Nanobody design against a TrmB N-terminal domain-containing protein

The target was the transcription regulator TrmB N-terminal domain-containing protein from the TACK group.

Target sequence: MAKAANIKRKIQEEELLQILKEKGPLTRTELMEITGVPRTTLYDKLVKLILKGKVRKVPVKGNGRGRPKVYYEVVS

Starting nanobody (numbered sequentially, not by an antibody scheme): QVQLQESGGGLVQAGGSLRLSCVASGRIDSYHLMVWFRQAPGKERKFVAAIDDDMTAYAESVKGRFTISRDNAKNTVHLQMNSLKPEDTAVYYCHSEDFLTRRAYWGKGTQVTVSS

All structures and all shifts in binding were predicted by computation rather than measured.

1. Following M55G and A57L in CDR2, the complex showed improved predicted binding. M55 had lain against target R28, R39, T40 and Y43, whereas G55 hydrogen-bonded to Y43 through its backbone. L57 traded alanine's contact with target Y43 for D44 and K48, keeping V47. Glycine may have let the loop approach more closely, though neither change was tested alone. This mutant became the parent sequence, on which further changes were made.

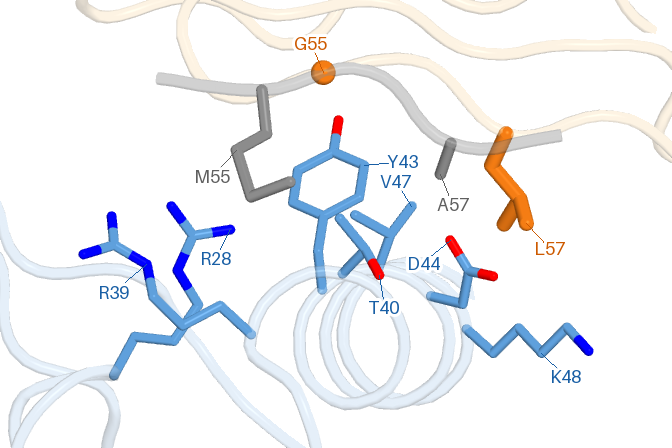
M55G and A57L near target R28, Y43, D44 and V47, with old side chains gray, new ones orange and target residues blue. In every panel, a dashed line is a polar contact in that particular model; the text counts only contacts that most of the models share.

2. In silico, the affinity of the CDR3 mutant E97Q improved over the parent sequence. E97 had made no lasting contact, and Q97 only grazed target I50 and L51. Removing a charge beside these hydrophobic residues may have eased their burial, but the contacts alone did not explain the gain. The change was kept.

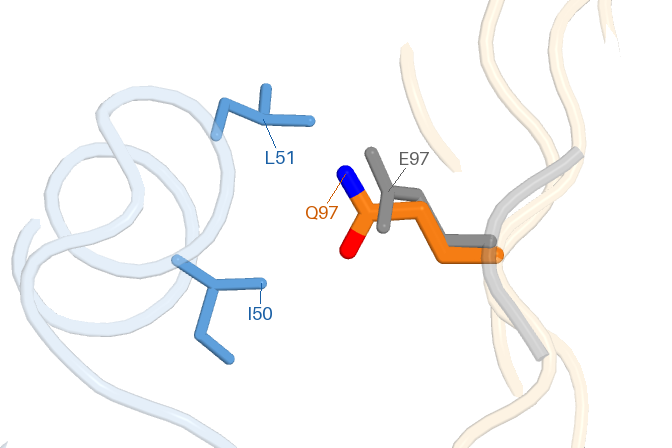
E97Q with target I50 and L51.

3. Against the target, the mutant with Y31F in CDR1 and T56I and L57S in CDR2 was predicted to perform better than the parent sequence. Binder position 31 still rested on target P59, and position 56 remained marginal. S57 gave up leucine's contacts with target V47 and K48, but met Y43 and hydrogen-bonded to D44, a natural partner for a hydroxyl. Binder D54 also gained hydrogen bonds to target R28 and Y72. The credit could not be divided, and all three changes were carried forward.

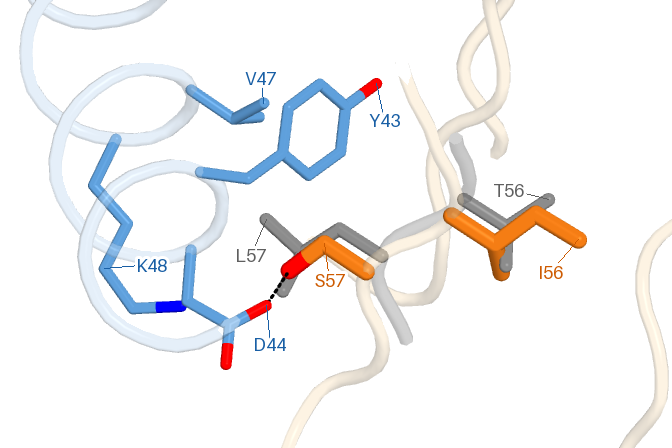
L57S and T56I with target Y43, D44, V47 and K48.

4. Following G55F and S57T, the complex showed greatly impaired binding in the prediction. T57 preserved the hydrogen bond to target D44. F55 leaned on target R28, R39 and Y43, but glycine's backbone bond to Y43 disappeared, as did that from binder D54 to R28. The bulky ring was the likelier cause, and the parent sequence was retained.

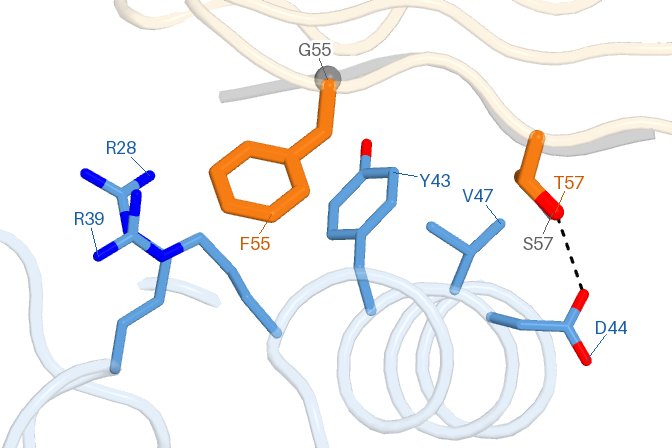
G55F and S57T with target R28, R39, Y43, D44 and V47.

5. With G55L and the CDR3 change L100P, computed affinity fell far below that of the parent sequence. L55 touched target Y43 without the backbone hydrogen bond, and neighbouring D54 lost its backbone bond to target R28, its packing on Y43 and its salt bridge with K57. P100 also gave up leucine's contact with target P59. Either loop could have been responsible, and both changes were discarded.

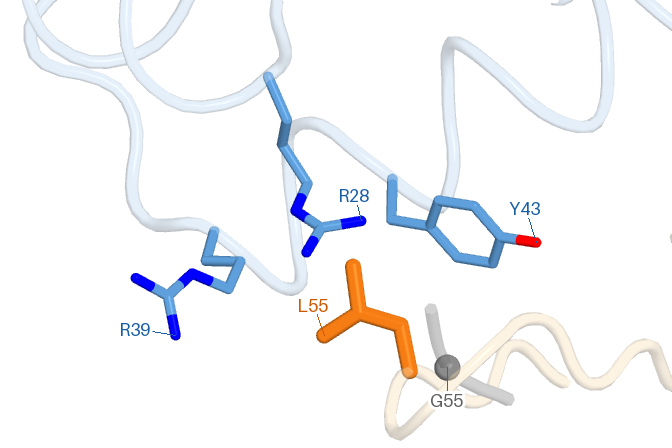
G55L with target R28, R39 and Y43.

6. The mutant combining G55F and S57Y was predicted to perform far worse than the parent sequence, and was dropped. It could not be placed reliably on the target, so its contacts were unknown. Aromatic rings plausibly crowded a site where glycine and serine had hydrogen-bonded to target Y43 and D44.

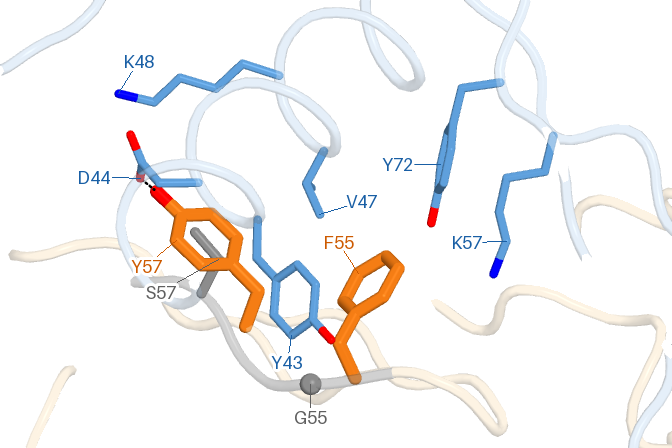
G55F and S57Y with target Y43, D44, V47 and K48.

7. Following G55R and the CDR3 change F99L, modelled binding was severely impaired. L99 touched target K57 and P59, as phenylalanine had. R55 lost the backbone bond to target Y43 and brought a positive charge close to R28, while binder D54 shed the same contacts as in mutant 5. Repulsion may have added to the cost of bulk at position 55. Neither change was kept.

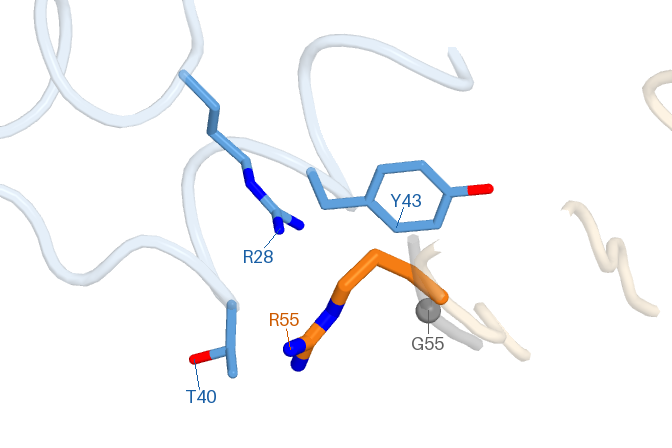
G55R with target R28, T40 and Y43.

8. In silico, D54E in CDR2 with T101I in CDR3 raised affinity over the parent sequence. D54 had formed salt bridges with target K57 and R67. The longer E54 paired with R28 instead, added packing against R28 and V70, and kept the hydrogen bonds to R28 and Y72. Binder F31 gained a backbone bond to target K57 and packing on K57 and V58. Position 101 had no stable contact before or after, which suggested that the glutamate mattered more. This became the parent sequence.

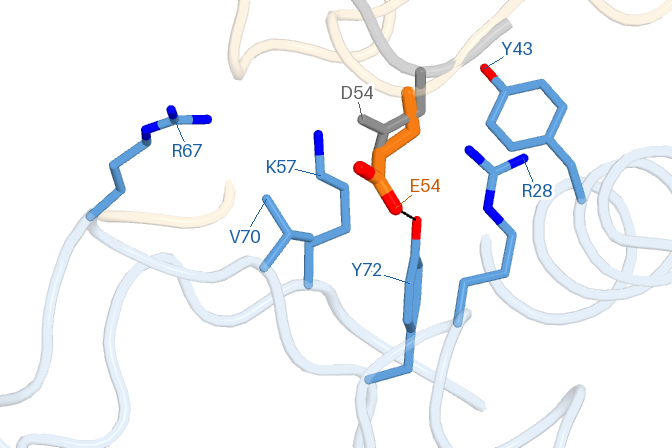
D54E with target R28, Y43, K57, R67, V70 and Y72.

9. The mutant carrying G55N and I56T was expected to bind far worse than the parent sequence. N55 hydrogen-bonded to target R28, but the backbone bond to Y43 was gone, and binder F31 lost its hold on target K57 and V58. Binder position 56 stayed peripheral, so even a modest polar side chain at 55 seemed costly. Both changes were set aside.

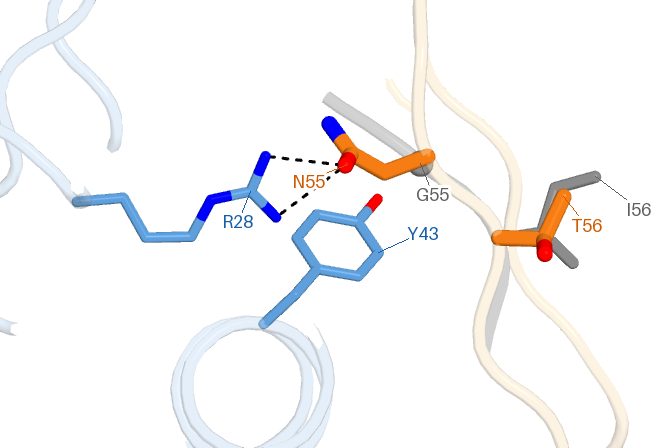
G55N and I56T with target R28 and Y43.

10. Following F31L in CDR1, the complex showed essentially unchanged predicted binding. L31 kept the backbone bond to target K57 and the contact with P59, and exchanged packing on K57, V58 and V70 for P68. An aromatic ring therefore appeared dispensable here. With no clear gain, the parent sequence kept F31.

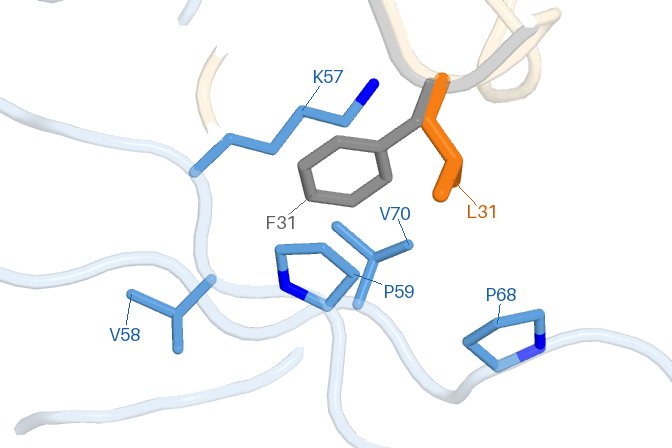
F31L with target K57, V58, P59, P68 and V70.

11. With V35W in CDR1 and I51N in CDR2, computed affinity declined steeply, and no dependable bound arrangement emerged. V35 had sat against target L51, while binder I51 had only brushed target Y43. Tryptophan may have overfilled the hydrophobic contact, or asparagine may have unsettled the base of CDR2. Neither was adopted.

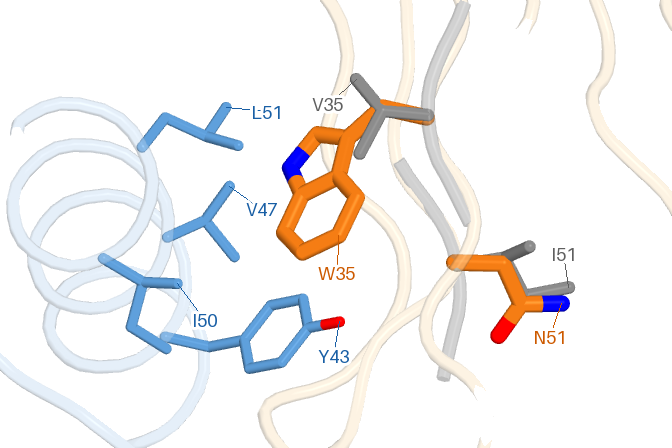
V35W and I51N laid onto the earlier design's pose, with target Y43, V47, I50 and L51.

12. The mutant with L33T in CDR1 and Q97T and F99W in CDR3 was predicted to perform worse than the parent sequence. L33 had covered target V47 and L51, but the smaller, more polar T33 merely skimmed K57, and T97 made no lasting contact. W99 kept the contacts with target I50, R56 and K57 and added P59, while binder F31 lost K57 and V58. Reduced hydrophobic cover was one plausible cause. The parent sequence stood.

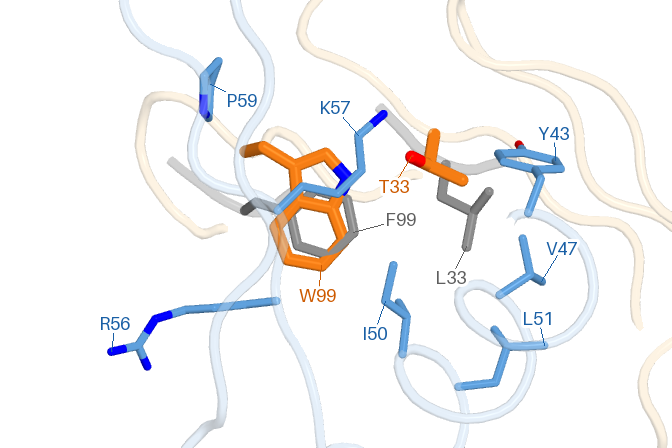
L33T and F99W with target V47, I50, L51, R56, K57 and P59.

13. Following S57R, F99Y and L100I, the complex showed impaired binding in the model. R57 lay along target D44, V47 and K48, losing serine's hydrogen bond to D44 and putting like charges together at K48. In CDR3, Y99 touched only target P59 in place of I50, R56 and K57, and I100 lost P59. Any of these losses could have contributed, and the mutant was dropped.

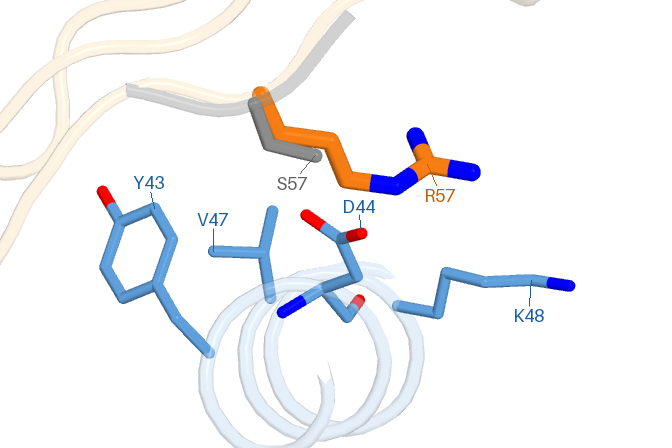
S57R with target Y43, D44, V47 and K48.

14. In silico, the affinity of G55I declined relative to the parent sequence. I55 rested on target Y43 and V47, and the backbone bond to Y43 now came from binder E54 instead. Binder F31 lost its backbone bond to target K57 and its packing on K57 and V58. This lone change supported the inference that a side chain at 55 disturbed the fit even when it found contacts of its own. Glycine was kept.

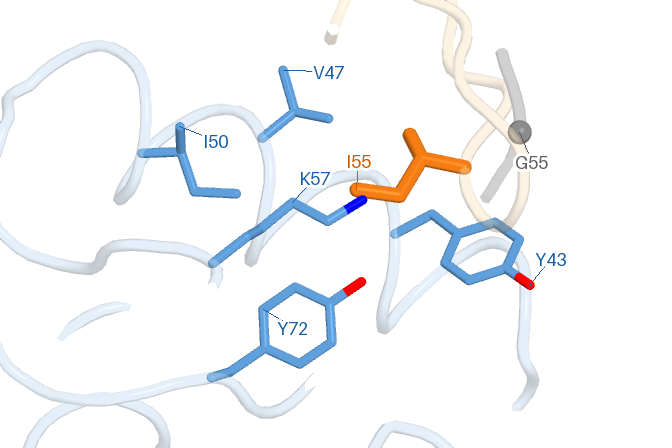
G55I with target Y43, V47, I50, K57 and Y72.

15. The mutant with S57P, Q97D and F99P was predicted to perform far worse than the parent sequence. P57 touched target Y43 and V47 but had no hydroxyl to offer D44. D97 returned a negative charge to the edge of target I50, and P99 lost I50 and R56 while touching K57 and P59. The prolines may also have distorted their loops. None of the changes was carried forward.

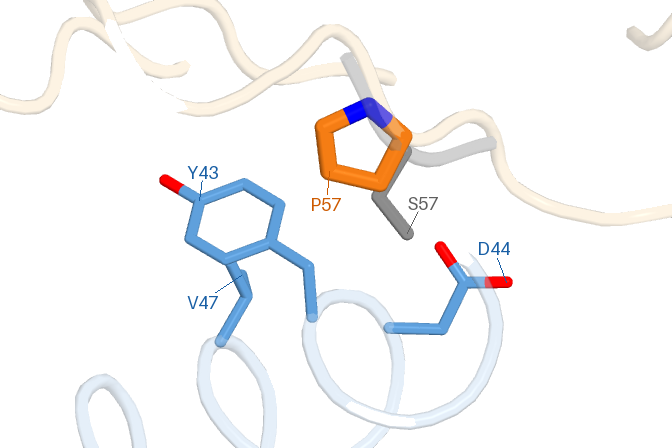
S57P with target Y43, D44 and V47.

16. Following F31I and L33S in CDR1, predicted binding was greatly impaired, and the nanobody had no trustworthy placement. Serine could hardly have replaced leucine against target V47 and L51, although branched I31 might also have fitted poorly where F31 had met target K57, V58, P59 and V70. The parent sequence was retained.

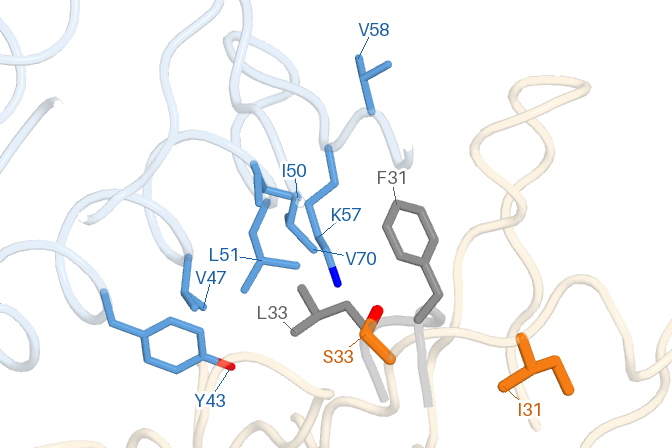
F31I and L33S laid onto the earlier design's pose, with target V47, L51, K57, V58 and V70.

17. With the reversion E54D, computed affinity declined relative to the parent sequence. D54 kept the hydrogen bonds to target R28 and Y72, but formed its salt bridge with K57 rather than R28 and lost packing on R28 and V70. The contacts that binder F31 had gained in mutant 8 vanished too. Since I101 was still present, this isolated a benefit of glutamate, probably from its longer reach, and E54 stayed.

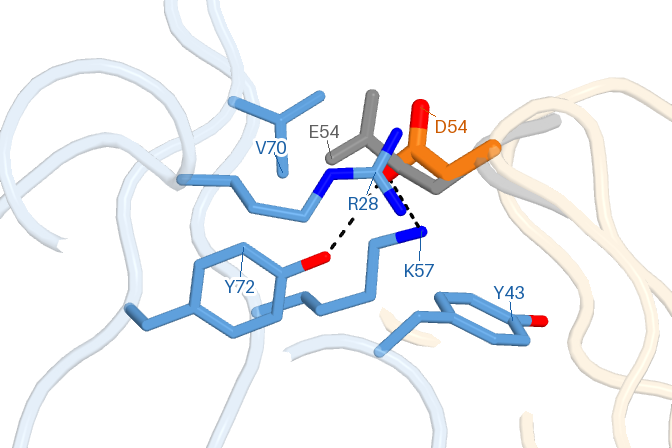
E54D with target R28, Y43, K57, V70 and Y72.

18. Against the target, L33R was predicted to perform far worse than the parent sequence, and was not kept. No bound structure could be modelled with confidence. A long, charged side chain presumably suited target V47 and L51 poorly, in line with the setbacks of the mutants that included T33 or S33.

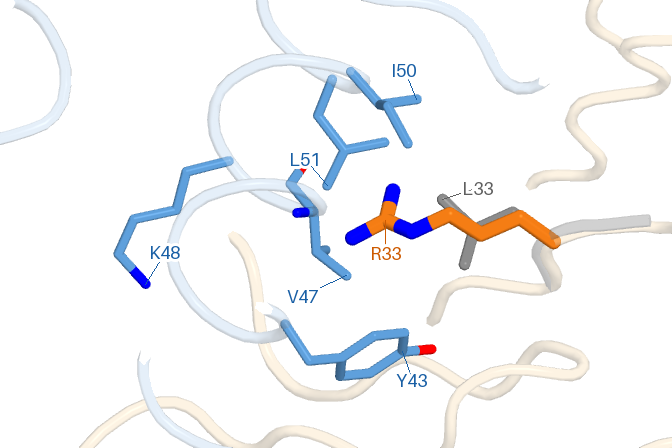
L33R laid onto the earlier design's pose, with target Y43, V47, K48, I50 and L51.

The best design was mutant 8, which carried Y31F, D54E, M55G, T56I, A57S, E97Q and T101I. Its interface was modelled with confidence, and it was predicted to bind far better than the starting nanobody.

Final sequence: QVQLQESGGGLVQAGGSLRLSCVASGRIDSFHLMVWFRQAPGKERKFVAAIDDEGISYAESVKGRFTISRDNAKNTVHLQMNSLKPEDTAVYYCHSQDFLIRRAYWGKGTQVTVSS

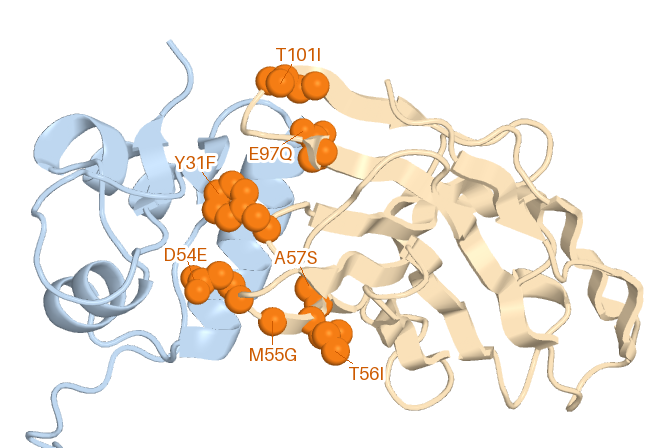
The whole final complex, with the target pale blue, the binder pale orange and side chains that differ from the start as orange spheres.

Overall, the predictions favored a compact, polar CDR2 around target Y43. Glycine at binder position 55 hydrogen-bonded to Y43 through its backbone, and glutamate at 54 reached target R28 and Y72 and outperformed aspartate. Serine at 57 supplied a hydroxyl for target D44, although it was never tested alone. Binder D52 and D53, which were never varied, paired with target K57.

Beside this, the predictions favored hydrophobic cover for target V47 and L51, provided by binder L33, V35, F37 and F47, with neutral glutamine preferred to glutamate at nearby position 97. Phenylalanine or leucine at binder 31 suited target P59 and allowed a backbone bond to K57, while binder F99 and L100 covered target I50, R56, K57 and P59. The clearest things to avoid were side chains at binder 55 and charged or small polar residues at 33. Arginine, tyrosine or proline at 57, tryptophan at 35 and proline in CDR3 also appeared only in mutants predicted to bind worse, but always alongside other changes.